# Side-chain swaps in an antibody Fv against serine O-acetyltransferase

A protein surface made of loops, with carboxylates scattered among glycine, alanine and proline, poses two chemical problems at once. The acidic groups need polar partners to replace the water they lose on binding, while the small nonpolar residues offer little to grip. The site considered here is such a surface, on serine O-acetyltransferase from Pseudokineococcus marinus, and the sequence used may represent a single domain.

Target sequence: MVHPSVRIGAGVTLYHRVTLGVRGGHQGPTLEDDVYVGTGAAVLGPVQLGAGCSVGANAVVVRDVEPGATAVGVPSHGRDRG

Starting Fv: VH: DVQLQESGPGLVKPSQSLSLTCSVTGYSITSGDLLNWIRQFPGNKLEWMGYINFLGKTRYNPSLKNRVSITRDTSKNQFFLKLNSVTAEDTARYYCTRLHDGQLYWGQGTLVTVSA VL: DIVMTQSQKFMSTSVGDRVSITCKASQNIKKFFAWYQQKPGQSPKLLIYSASTRQTGVPDRFTGSGSGTDFTLTINNMKSEDLADYFCQQSGTSPFTFGAGTKLELK

All structures and outcomes below are computed predictions, and none is an experimental measurement. Residues are numbered sequentially along each chain, not by an antibody scheme. Binder residues are marked VH or VL, and unmarked residues belong to the target. Each step applies one or more swaps to the working design, the best so far, and is compared with it. The starting Fv is the initial working design.

## VL CDR1 and the patch between Gln48 and Pro67

Step 1 combines VH p.Asp33Ser with VL p.Lys30Arg. VH Asp33, in CDR1, only grazes Gly68, whereas VL Lys30 hydrogen-bonds to the Pro46 backbone, lies against Gln48 and forms a salt bridge with Asp64. Predicted affinity is essentially unchanged, and the swaps are not kept. VH Ser33 remains marginal, and VL Arg30 reproduces the lysine's contacts while adding a hydrogen bond to Gln48. Either long, positively charged side chain appears able to serve this acidic spot.

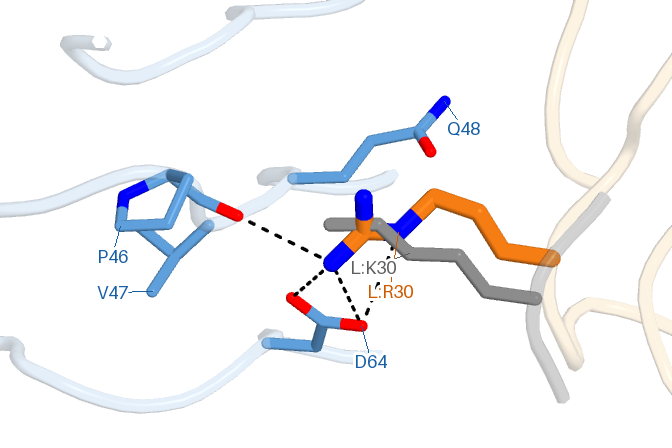
VL p.Lys30Arg beside target Pro46, Gln48 and Asp64, with the old side chain in gray, the new one in orange and target residues in blue. The close-ups each come from a single predicted structure, whose polar contacts are dashed; some don't hold up in repeat predictions, and the text doesn't count them.

In step 2, VL p.Phe32Glu replaces a CDR1 ring that rests on Gln48 and the stretch from Asp64 to Pro67. The variant ranks far worse and is discarded. No reliable binding pose emerges. The swap removes a broad nonpolar face and would put a negative charge near Asp64 and Glu66, so lost packing and repulsion probably both contribute.

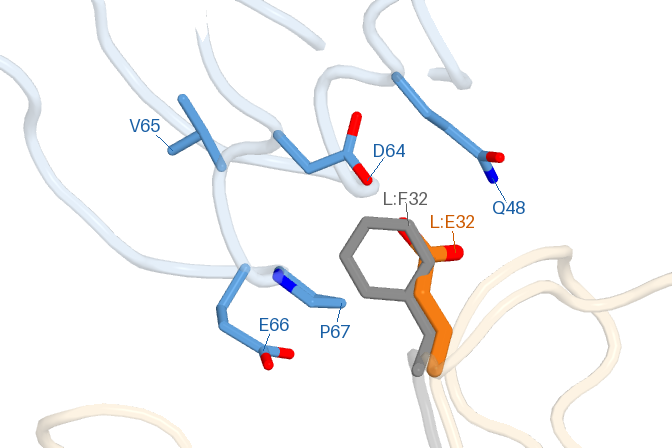
VL p.Phe32Glu, overlaid on the earlier design's pose, with target Gln48 and Asp64 to Pro67.

Step 3 pairs VL p.Phe32Leu, at the same ring, with VH p.Leu99Asn, at a CDR3 residue that sits against Pro67. Predicted affinity falls sharply, and neither swap is retained. VL Leu32 packs only against Gln48 and Glu66, and VH Asn99 merely brushes Pro67 and Gly68. Among other shifts, the salt bridge from VL Lys30 to Asp64 disappears. Both swaps withdraw nonpolar surface from Pro67, a plausible cause, although their separate effects are unknown.

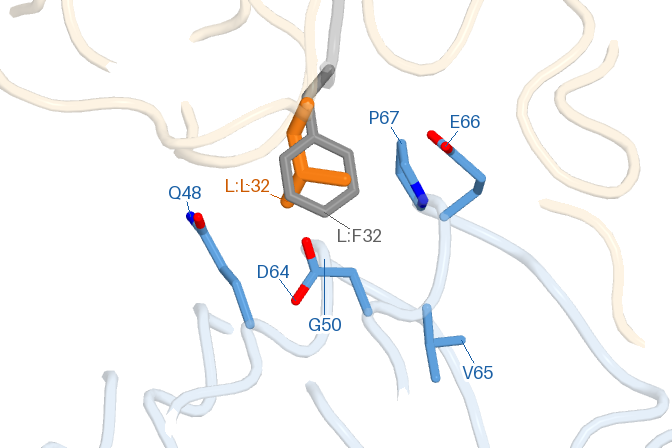
VL p.Phe32Leu with target Gln48, Gly50 and Asp64 to Pro67.

## VH CDR1 and CDR2

Step 4 makes VH p.Tyr51Leu in CDR2, where the tyrosine both lies against Asp34 and hydrogen-bonds to it. This is predicted to impair binding severely, so the tyrosine stays. The variant has no dependable pose. Leucine is shorter and has no hydroxyl, which suggests that Asp34 needs a donor with enough reach, and that hydrophobicity alone cannot substitute.

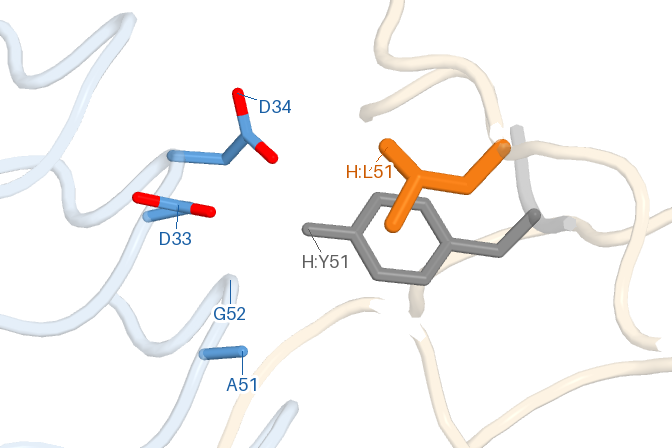
VH p.Tyr51Leu with target Asp33, Asp34, Ala51 and Gly52.

Step 5 introduces VH p.Leu34Phe and VH p.Gly102Gln. VH Leu34 in CDR1 contacts Gly52, and VH Gly102 in CDR3 makes a main-chain hydrogen bond with the Pro67 backbone. The pair is greatly inferior by the score and is dropped. The complex cannot be placed with confidence. Both swaps add bulk where the binder approaches the target closely, so crowding is a reasonable guess, but either could be responsible.

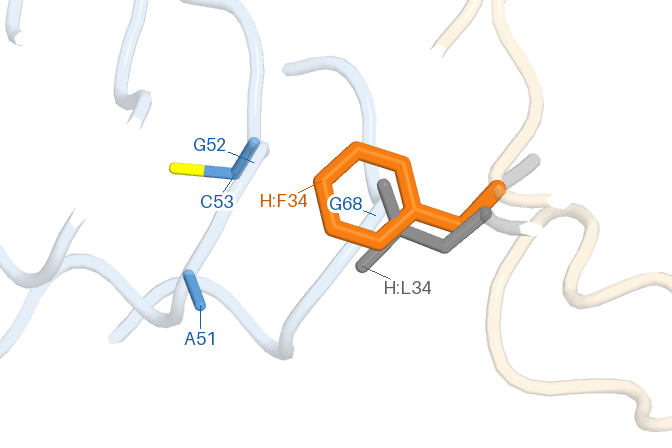
VH p.Leu34Phe with target Ala51, Gly52, Cys53 and Gly68.

Step 6 is VH p.Asp33Tyr alone, at the position that skims Gly68. The variant ranks about level with the working design, which stands. Despite its size, VH Tyr33 makes no more contact than the aspartate, so this side chain probably points away from the interface.

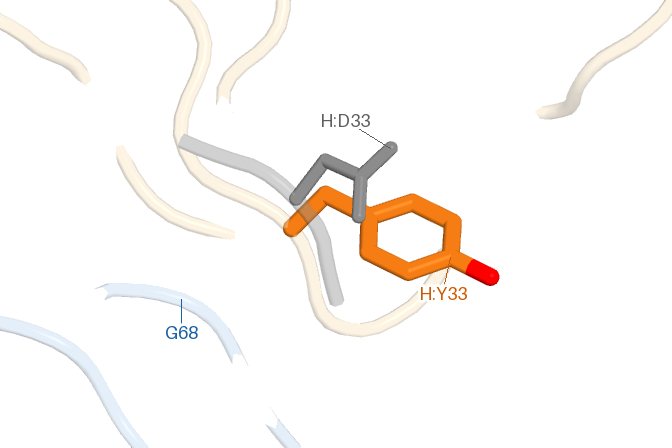
VH p.Asp33Tyr near target Gly68.

In step 7, VH p.Phe54Tyr accompanies VL p.Ser91Phe. VH Phe54 in CDR2 has only glancing contact with target Ser54, as does VL Ser91 in CDR3 with Glu66 and Pro67. Predicted affinity is lower, and both swaps are set aside. Yet VH Tyr54 gains a hydrogen bond to target Ser54, and VL Phe91 settles against Pro67. These contacts do not explain the decline, which cannot be assigned to one swap.

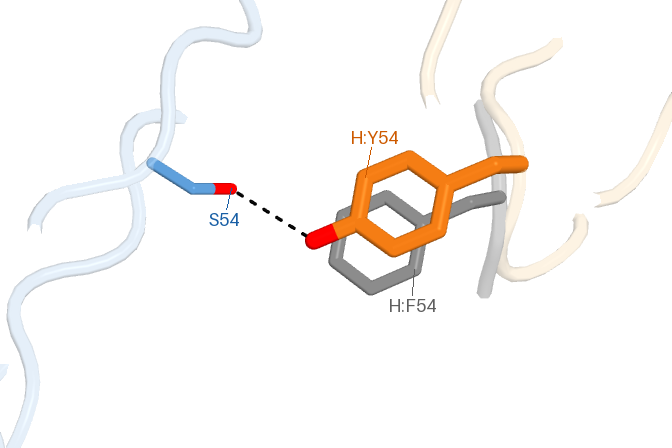
VH p.Phe54Tyr beside target Ser54.

## The surfaces facing Glu66 and Gly52

Step 8, VL p.Ser50Asn, alters a CDR2 serine that hydrogen-bonds to Glu66. The variant ranks worse and is not adopted. VL Asn50 preserves that bond, but the one from the VL Gly92 backbone to Gln48 is lost. The larger amide may reach Glu66 only by shifting the light chain a little.

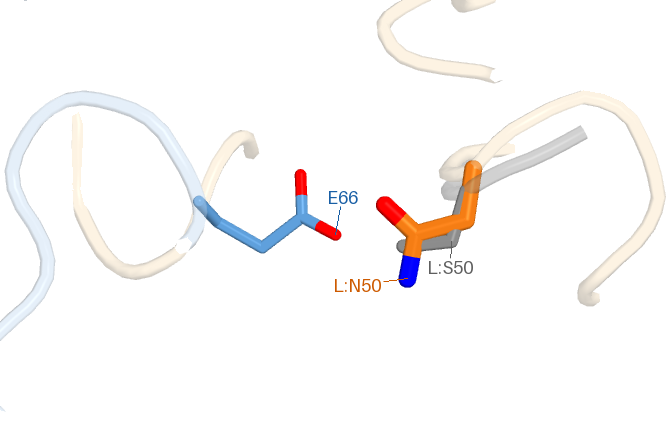
VL p.Ser50Asn beside target Glu66.

Step 9 changes the same partner of Glu66 through VL p.Ser50Val. The swap is predicted to impair binding, and serine remains. VL Val50 lies against Glu66 but cannot donate a side-chain hydrogen bond, and farther away VH Arg59 loses its bond to the Ala10 backbone. Taken with the asparagine result, this suggests that the position prefers a residue both small and polar.

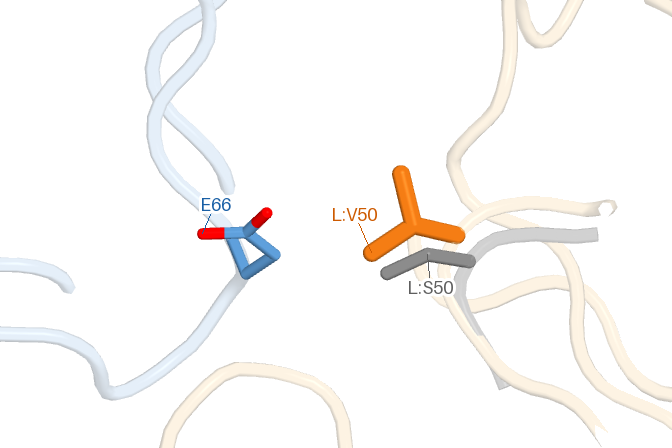
VL p.Ser50Val beside target Glu66.

Step 10 applies VH p.Leu34Arg to the leucine that rests on Gly52. Predicted affinity falls steeply, and the swap is rejected. No trustworthy pose is found. Although Asp33 and Asp34 of the target are nearby, a long charged chain may not fit this close approach to the backbone. A shortage of room would also be consistent with the phenylalanine variant of step 5.

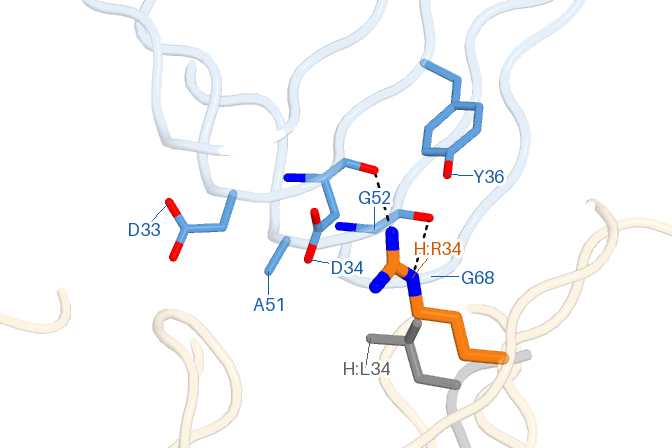
VH p.Leu34Arg with target Asp33, Asp34, Tyr36, Ala51, Gly52 and Gly68.

## The CDR3 loops and their neighbors

Step 11 makes VL p.Ser94Thr in CDR3, where the serine is only in marginal contact with target Asp33. Predicted affinity rises, and this variant becomes the working design. VL Thr94 hydrogen-bonds to that aspartate. Both residues carry a hydroxyl, but threonine's branching methyl restricts its conformations and may hold the donor toward the carboxylate.

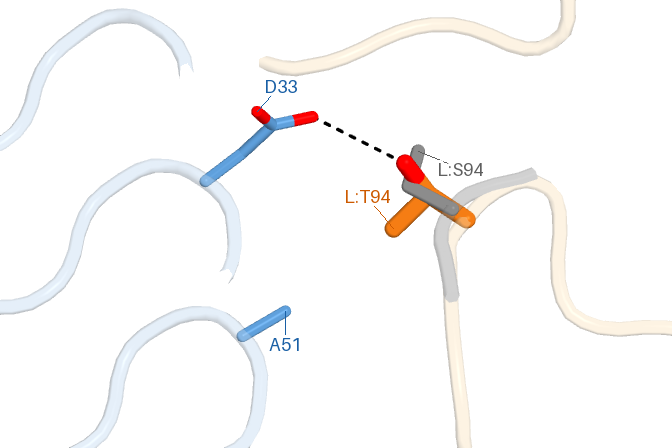
VL p.Ser94Thr with target Asp33 and Ala51.

In step 12, VH p.Asp101Trp replaces a CDR3 aspartate that leans on Ala69. The score scarcely distinguishes the two designs, so the aspartate is kept. VH Trp101 covers Thr70 as well as Ala69. The position seems to have room for a large ring, perhaps because it is too exposed for the added contact to matter.

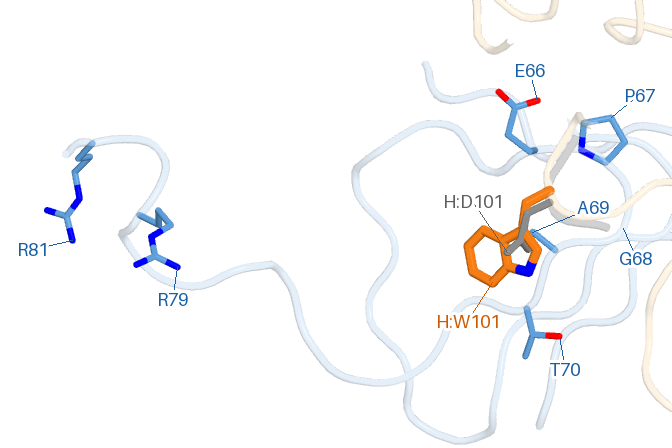
VH p.Asp101Trp with target Glu66 to Thr70, Arg79 and Arg81.

Step 13 is VL p.Ser91Leu, at a serine that now sits against Pro67 in the working design. Predicted affinity holds roughly steady, and the swap is not carried forward. VL Leu91 makes only faint contact with the proline. Here, as with the phenylalanine of step 7, extra nonpolar bulk shows no sign of being useful.

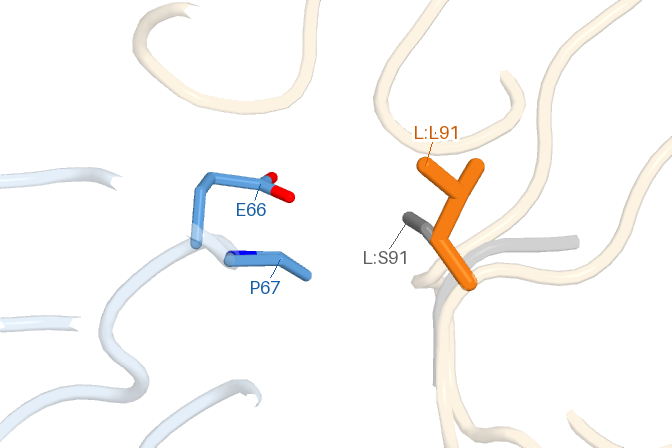
VL p.Ser91Leu with target Glu66 and Pro67.

Step 14, VL p.Thr93Ala, removes a CDR3 hydroxyl that hydrogen-bonds to Glu32. The ranking is about the same, and the threonine stays. VL Ala93 hardly reaches the glutamate. The lost bond is probably worth little, as is common where water can readily take a donor's place.

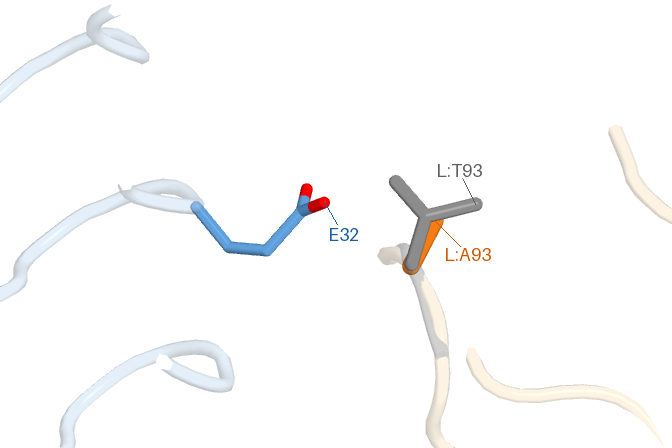
VL p.Thr93Ala near target Glu32.

Step 15 joins VH p.Asp101Val, at the residue contacting Ala69, with VL p.Thr53His, at a CDR2 position with no persistent target contact. Predicted binding is little affected, leaving the working design as it is. VH Val101 touches Glu66 and Ala69, while VL His53 remains unengaged. With aspartate, tryptophan and valine ranking alike, VH position 101 appears permissive.

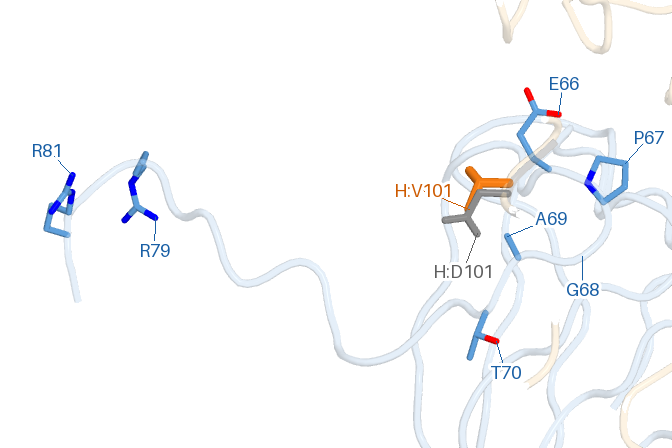
VH p.Asp101Val with target Glu66 to Thr70, Arg79 and Arg81.

Step 16 combines VH p.Asp33Tyr, at the fringe near Gly68, with VL p.Ser50Pro, at the serine bonded to Glu66. The combination is inferior by the score and is abandoned. VH Tyr33 again only skims Gly68, VL Pro50 has no lasting contact, and VL Ser91 loses its packing against Pro67. Because the tyrosine alone was neutral in step 6, albeit before VL Thr94 was present, the proline is the likelier cause. It lacks a donor and also constrains the backbone.

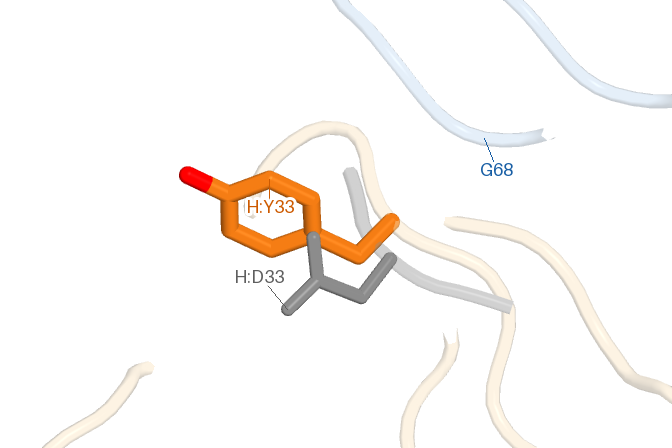
VH p.Asp33Tyr near target Gly68.

Step 17 brings together VH p.Phe54His, at the ring that grazes target Ser54, and VH p.Leu99Tyr, at the leucine lying against Pro67. The pair is predicted to improve binding, and both swaps enter the working design. VH His54 hydrogen-bonds to target Ser54, and VH Tyr99 keeps the Pro67 packing while donating a hydrogen bond to Glu66. Around them, VH Leu34 moves from Gly52 to Pro67, VH Tyr51 contacts Ala51, and the VH Asp33 backbone bonds to that of Gly68. The hydrogen bonds from VH Gly102 to Pro67 and from VL Ser50 to Glu66 are lost. Aromatic side chains with polar groups plausibly suit this mixed surface, but neither swap is tested alone.

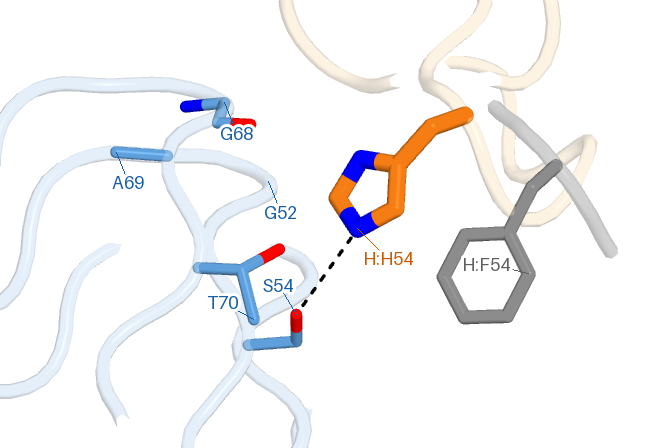
VH p.Phe54His with target Gly52, Ser54 and Gly68 to Thr70.

## What the site asks of a binder

The best design overall is that of step 17, which differs from the start by VH p.Phe54His, VH p.Leu99Tyr and VL p.Ser94Thr. It ranks better than the starting Fv, and its interface is predicted with moderate confidence.

Final Fv: VH: DVQLQESGPGLVKPSQSLSLTCSVTGYSITSGDLLNWIRQFPGNKLEWMGYINHLGKTRYNPSLKNRVSITRDTSKNQFFLKLNSVTAEDTARYYCTRYHDGQLYWGQGTLVTVSA VL: DIVMTQSQKFMSTSVGDRVSITCKASQNIKKFFAWYQQKPGQSPKLLIYSASTRQTGVPDRFTGSGSGTDFTLTINNMKSEDLADYFCQQSGTTPFTFGAGTKLELK

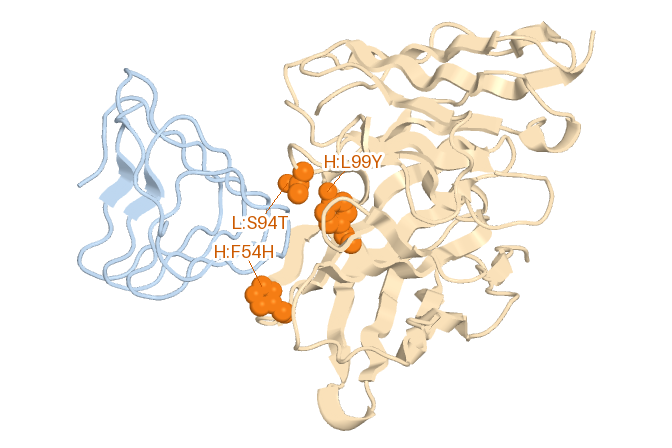
The whole final complex, with the target in pale blue, the binder in pale orange and side chains that differ from the start as orange spheres.

The predictions favor nonpolar packing around Pro67, supplied by an aromatic ring at VL Phe32, a moderately sized side chain at VH Leu34, and VH Tyr99, whose hydroxyl also reaches Glu66. For the other acidic residues they favor well-placed donors and positive charges: VH Tyr51 at Asp34, VL Thr94 at target Asp33, and lysine or arginine at VL position 30 near Asp64. VH Lys57 and VH Arg59 also line the acidic patch around Asp34, though they are never varied. VH His54 provides a polar partner for target Ser54, with its benefit shown only alongside VH Tyr99. Serine is preferred at VL position 50, at least while VH position 99 is leucine.

The predictions disfavor an acid at VL position 32, leucine at VH position 51 and arginine at VH position 34. Paired swaps also caution against shrinking the side chains that cover Pro67 or enlarging VH Leu34 and VH Gly102. VH positions 33 and 101 and VL position 93 tolerate the changes tried but offer no predicted gain, and an added contact does not by itself make a design rank better.